# Minibinder mutations against Immunity protein 10

The target was Immunity protein 10 from Stenotrophomonas.

Target sequence: MYTFNASVVFIEDDSHCLVVGLADGADDPSHYLILQSSRNFDEQDIRLGMDRLHLEIGGALQPCYGGLESVVLREVSLELLISGEARKKLGIDGAIEVVLTDVSCRARLDVALAQMCAANGVPFVAERK

Starting binder: GETYIFRDKDGNEYELFTIDGKTYFIKIFYAPSQRSLYSFLSRKEFEELLELYKSDPRYEQIQ

Predicted starting complex, target first:
Amino acid sequence: MYTFNASVVFIEDDSHCLVVGLADGADDPSHYLILQSSRNFDEQDIRLGMDRLHLEIGGALQPCYGGLESVVLREVSLELLISGEARKKLGIDGAIEVVLTDVSCRARLDVALAQMCAANGVPFVAERK
Amino acid sequence: GETYIFRDKDGNEYELFTIDGKTYFIKIFYAPSQRSLYSFLSRKEFEELLELYKSDPRYEQIQ
């Protein structure tokens, strides 16, 4: 299980990519999560699997492309299930859970995660109040 | 926040920025594919990369 409290939220949506970043601190965070969905890639990117959703966590040996199996946005937390192969690449042995210390970002996260998950064929559930 | 952008000979762009003066990022734009990637940086890493890109002739500062 990879878990942390997020005090930093970064969401960027532009012509090239959609990004959701969460971190446990501003300077030199011990834990962070970045989900990125590029809108553009070439034939080499596709052959290398880099057209899939990019997933990175703080402290991992490498990021992974693909392997995100589901996303659940709860009232005060975000839960990601990841494949066995992605867990090996990330160096974790469980799911990812991020606690939202400031719930004011939840609506922005909902919109961004819904778009990102739909574009990449990932099941997404946002819990109602 | 501060933003610095460097370009290499292949046209790739390396954008160093902060959103609040405390949280630091790099965005890498790959010119051939038009793909972009973001990563968190520590303040130390941000300062080191900024100095590297400014001092290395392989990179041209464009912002």

All structures, and all verdicts on whether binding rose, fell or held, were computed rather than measured.

Round 1. Grafting I19Y and S33M onto the starting binder, the first parent, was predicted to loosen its grip greatly. I19, on strand 2, had rested against target F10, while the loop residue S33 had touched target D42 and hydrogen-bonded to D45. Methionine lacks serine's hydroxyl and tyrosine needs more room than isoleucine, but the variant could not be placed reliably, so neither could be singled out.

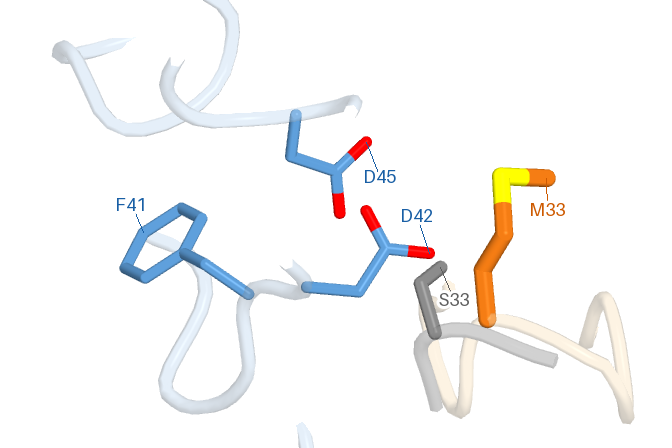
S33M near target F41, D42 and D45, with the old side chain gray, the new one orange and target residues blue. Each close-up shows one of several predicted models, with close polar atoms joined by dashes; a bond that most other predictions lack is treated as absent in the text.

Round 2. The S33N/L37V variant lost predicted affinity. N33 kept the serine's contacts with target D42 and D45. On strand 4, L37 had lain against target Q36 and H54, whereas the shorter valine only grazed Q36. That lost reach was the likelier cause, though it was not tested alone.

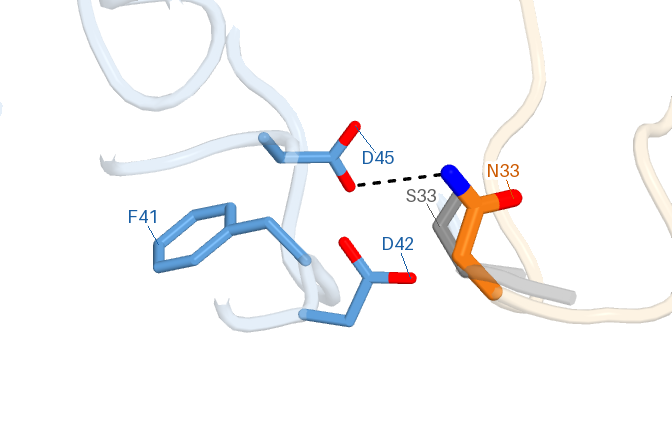
S33N with target F41, D42 and D45.

Round 3. Upon S39L, the complex was predicted to form far less readily. S39, on strand 4, had hydrogen-bonded to target E56, which a leucine side chain cannot do. No dependable binding geometry emerged for the variant.

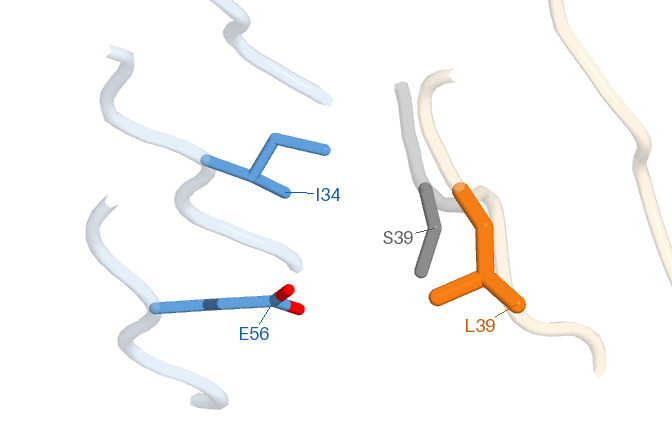
S39L beside target I34 and E56.

Round 4. Set against the parent, the Y24R/F29W variant was predicted to bind tighter. Both mutations lay on strand 3. Y24 had only brushed target A26, but R24 formed a salt bridge with target D27, and W29 lay against target H16 as F29 had. Binder T23 gained hydrogen bonds to the target backbone at A26. Binder R43 traded its backbone hydrogen bond with D27 for a salt bridge, and binder S42 left target D28. Positive charge plausibly suited this acidic loop, although the round did not separate the mutations. The variant became the parent.

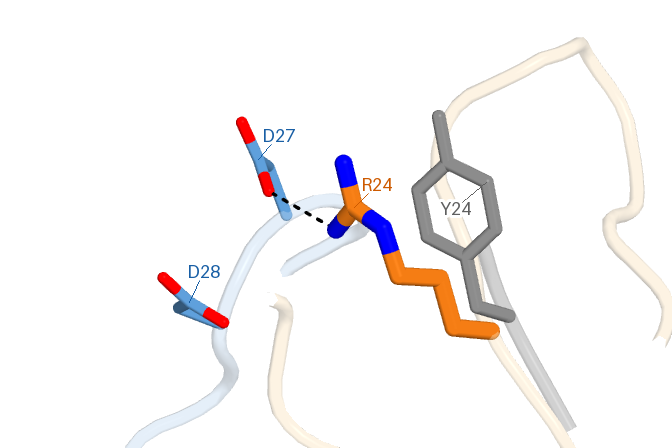
Y24R with target D27 and D28.

Round 5. On strand 4 of the binder, S36L weakened predicted binding. The serine had skimmed target H16, C17, Q36 and S38, and leucine settled against H16 and C17. However, binder F17 lost its contact with target F10, binder K27 its salt bridge with target D14, and binder S33 its contact with target F41. Leucine may have been large enough to shift the surrounding interface.

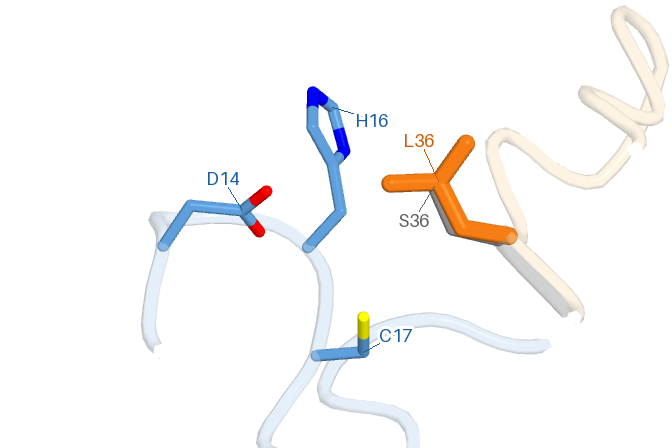
S36L among target D14, H16 and C17.

Round 6. The binder bearing R43H was expected to stick about as well as the parent. At this helix position, histidine kept the backbone hydrogen bond with target D28 but gave up the salt bridge with D27. Binder R24 picked up a salt bridge with D28, perhaps compensating. The mutation was not kept.

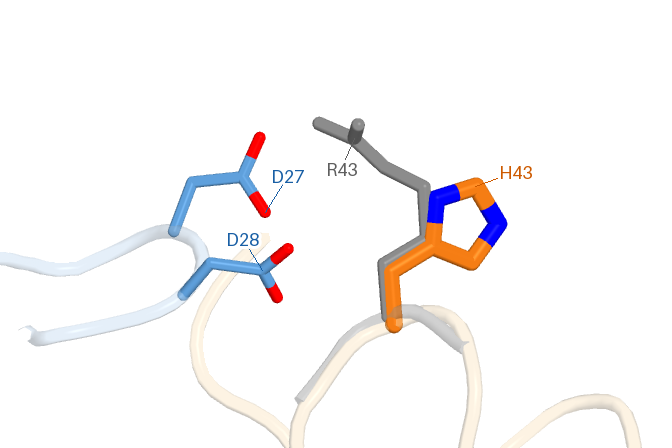
R43H next to target D27 and D28.

Round 7. Adding Q34M left the parent's modelled grip essentially unchanged. Q34, on strand 4, had leaned on target N40, which methionine scarcely reached, and the salt bridge from binder K27 to target D14 disappeared. Neither contact seemed essential, and the parent was retained.

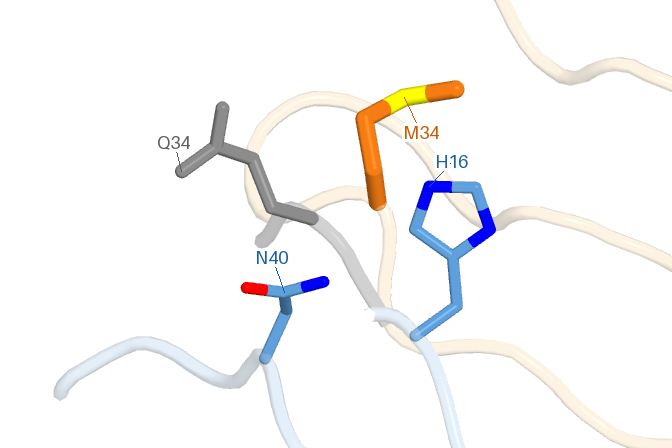
Q34M with target H16 and N40.

Round 8. The F17W/Q34E variant lost much of its predicted affinity. W17, on strand 2, still met target F10, and E34 still met target N40. Binder R43 lost its salt bridge with target D27 while binder R24 gained one with D28. These contacts did not explain so large a drop. The bigger ring or the added negative charge near an acidic surface could have been responsible.

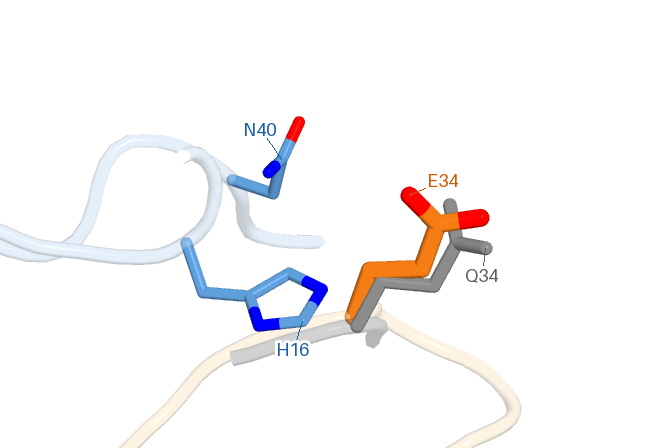
Q34E with target H16 and N40.

Round 9. With F40V, the modelled complex formed far less readily. The ring of F40, on strand 4, had nestled among target G21, L22, A23, Y32 and I34. Valine was probably too small to cover this largely hydrophobic patch, and the variant had no trustworthy docked structure.

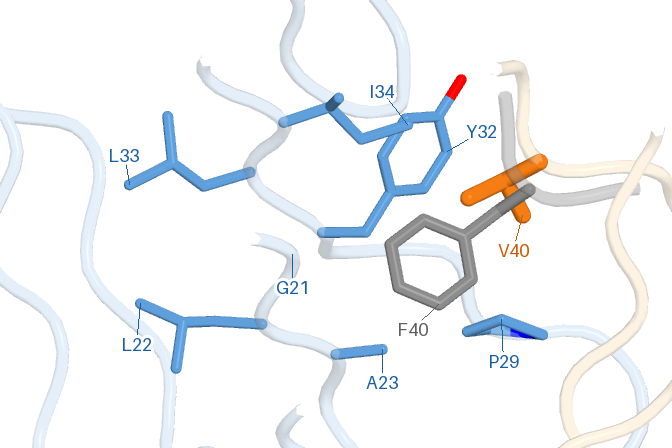
F40V at target G21, L22, A23, P29, Y32, L33 and I34.

Round 10. Compared with the parent, the K27W variant was predicted to bind far more weakly. K27, on strand 3, had paired with target D14, and the variant's placement was uncertain. Since that salt bridge had vanished harmlessly in round 7, tryptophan's bulk was a likelier cause than the missing charge.

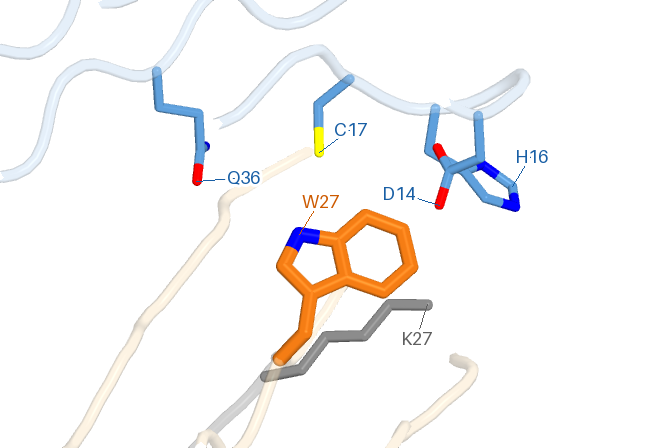
K27W near target D14, H16, C17 and Q36.

Round 11. In the binder's loop and the adjoining strand 4, S33M and R35E together weakened predicted binding. S33 had touched target F41 and D42, whereas methionine found no lasting partner. R35 had lain against target S38, F41 and D45 and formed a salt bridge with D45, so glutamate put two negative charges side by side. Binder Q34 also left target N40. Either mutation could have contributed.

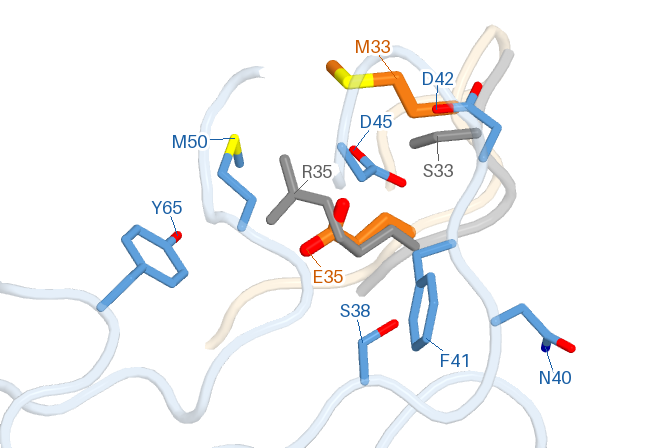
R35E and S33M with target S38, N40, F41, D42, D45, M50 and Y65.

Round 12. The binder carrying F17H was expected to stick far worse than the parent. F17 had sat against target F10, one nonpolar ring on another. The smaller, more polar histidine presumably made a poor partner for F10, though no reliable complex was available to show it.

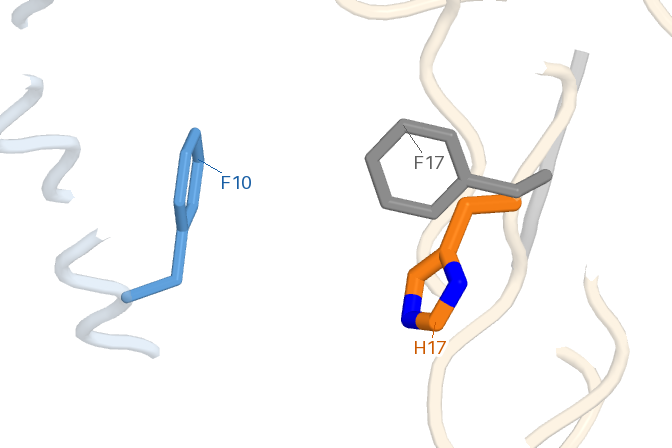
F17H beside target F10.

Round 13. Grafting S36V onto the parent improved its predicted grip. Where serine had made only glancing contacts, valine fitted against target H16 and C17 and formed a backbone hydrogen bond with target S38. The bridge from binder K27 to target D14 was lost, as with leucine in round 5, but binder F17 and S33 kept their contacts. Valine is compact and favors strands, so it probably filled the space without crowding it. This variant became the parent.

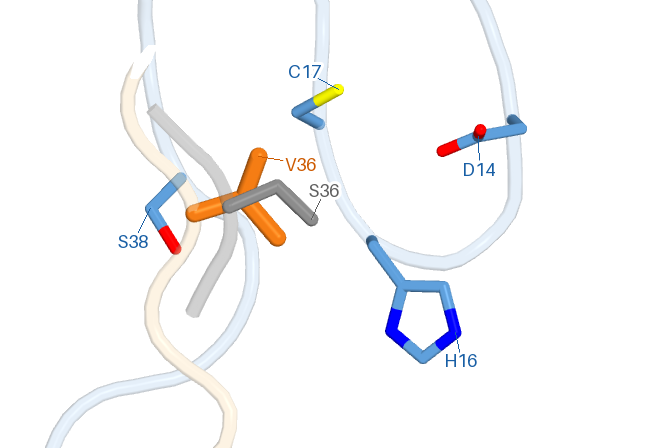
S36V among target D14, H16, C17 and S38.

Round 14. The S39L variant of this parent lost predicted affinity, though less severely than in round 3. Leucine replaced the hydrogen bond to target E56 with faint contact to I34 and E56. Binder F40 slipped off target G21 and reached P29, binder L37 lost target Q36, and binder T23 no longer rested on target A26. The larger side chain apparently disturbed the seating of strand 4.

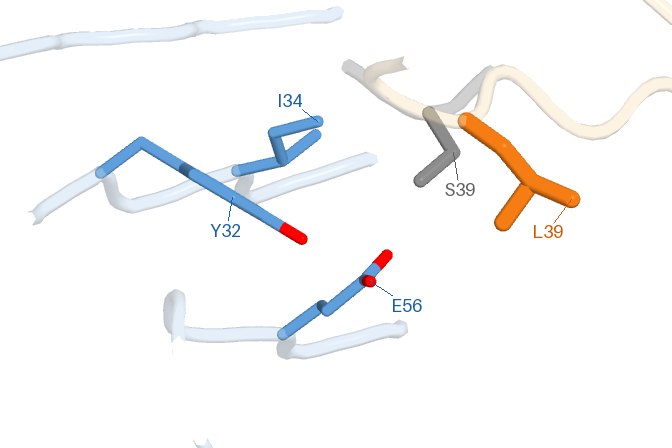
S39L with target Y32, I34 and E56.

Round 15. Upon R24T, the complex was predicted to form less readily. The salt bridge with target D27 disappeared, and the short, neutral threonine made no persistent contact. This supported the idea that arginine had contributed to the gain in round 4.

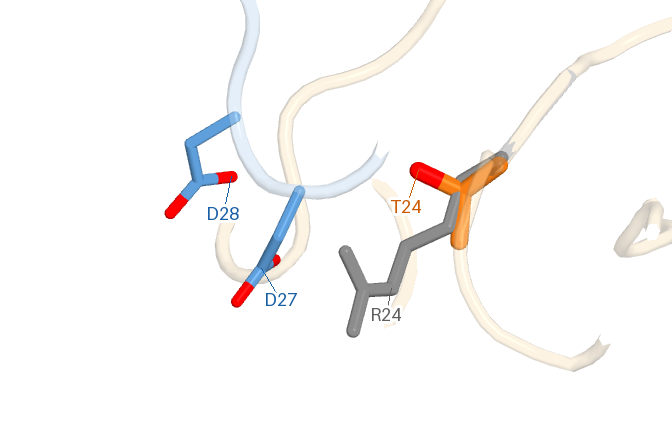
R24T near target D27 and D28.

Round 16. Measured against the parent by prediction, the F17S/S39D variant bound far more weakly and could not be docked convincingly. Serine removed the ring that had met target F10, and aspartate put a negative charge where S39 had hydrogen-bonded to target E56. Both were plausible liabilities, but their effects were not separated.

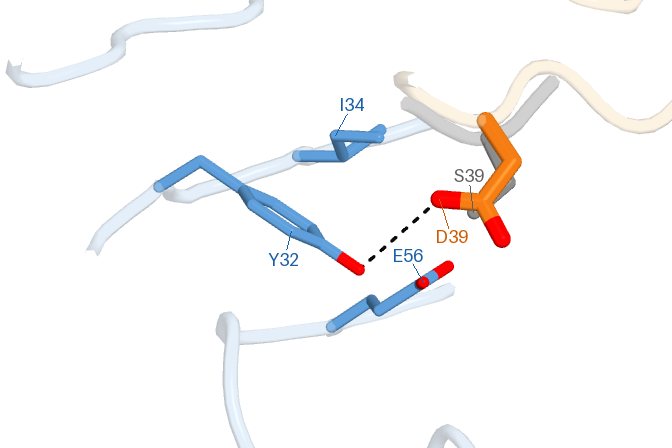
S39D with target Y32, I34 and E56.

Round 17. On strands 3 and 4, Y30F and Q34G left predicted binding about as it was. Neither ring at position 30 made sustained contact with the target. G34 only brushed target S38 and N40, where glutamine had rested on N40, and binder V36 lost target H16. As in round 7, the glutamine looked dispensable. Neither mutation was kept.

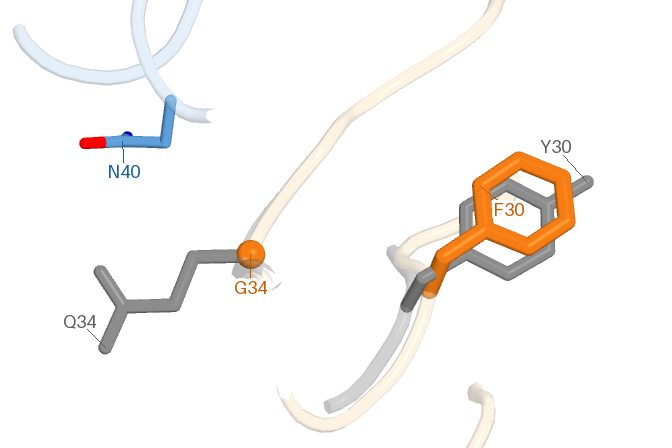
Q34G and Y30F with target N40.

Round 18. The binder bearing R35E alone was expected to stick far worse than the parent. R35 had lain against target D45 and M50, forming a salt bridge with D45. Glutamate hydrogen-bonded to target Y65 but sat close to the like-charged D45. Binder V36 gained a backbone hydrogen bond with target Q36, while binder S33 lost its contacts with target F41, D42 and D45. Repulsion probably pushed that loop away.

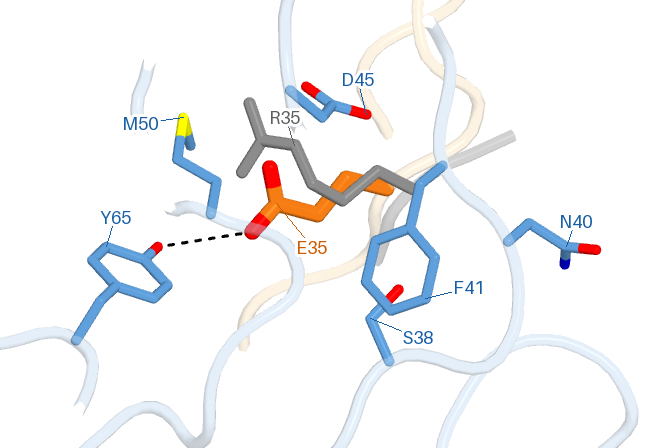
R35E with target S38, N40, F41, D45, M50 and Y65.

The best design came from round 13 and carried Y24R, F29W and S36V. Its interface was modelled with confidence, and it was predicted to bind far better than the starting binder.

Final binder: GETYIFRDKDGNEYELFTIDGKTRFIKIWYAPSQRVLYSFLSRKEFEELLELYKSDPRYEQIQ

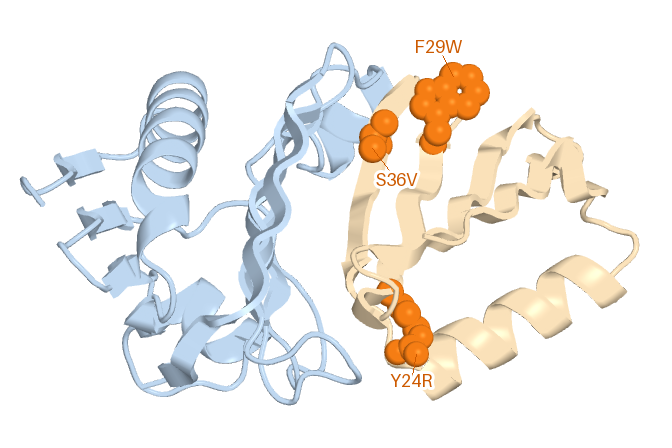
The final complex, with the target pale blue, the binder pale orange and side chains that differ from the start as orange spheres.

Overall, the predictions favored an interface built on binder strand 4. They favored a large aromatic at position 40 for the patch around target A23, Y32 and I34, a small hydrogen-bond donor at 39 for target E56, and valine at 36 for target H16 and C17. Leucine at 37 probably helped by reaching target Q36 and H54. Binder Y38, never mutated, lay against target F10, C17 and V19, and phenylalanines at binder 17 and 25 also covered F10.

Around that core, the predictions favored arginine at binder 35 for target D45, arginine at 24 for target D27 and, less certainly, serine at 33. Positions 30, 34 and 43 tolerated some change. They disfavored negative charge near target D45, a small side chain at binder 40, leucine at 36 or 39, tryptophan at 27, and every variant that replaced F17.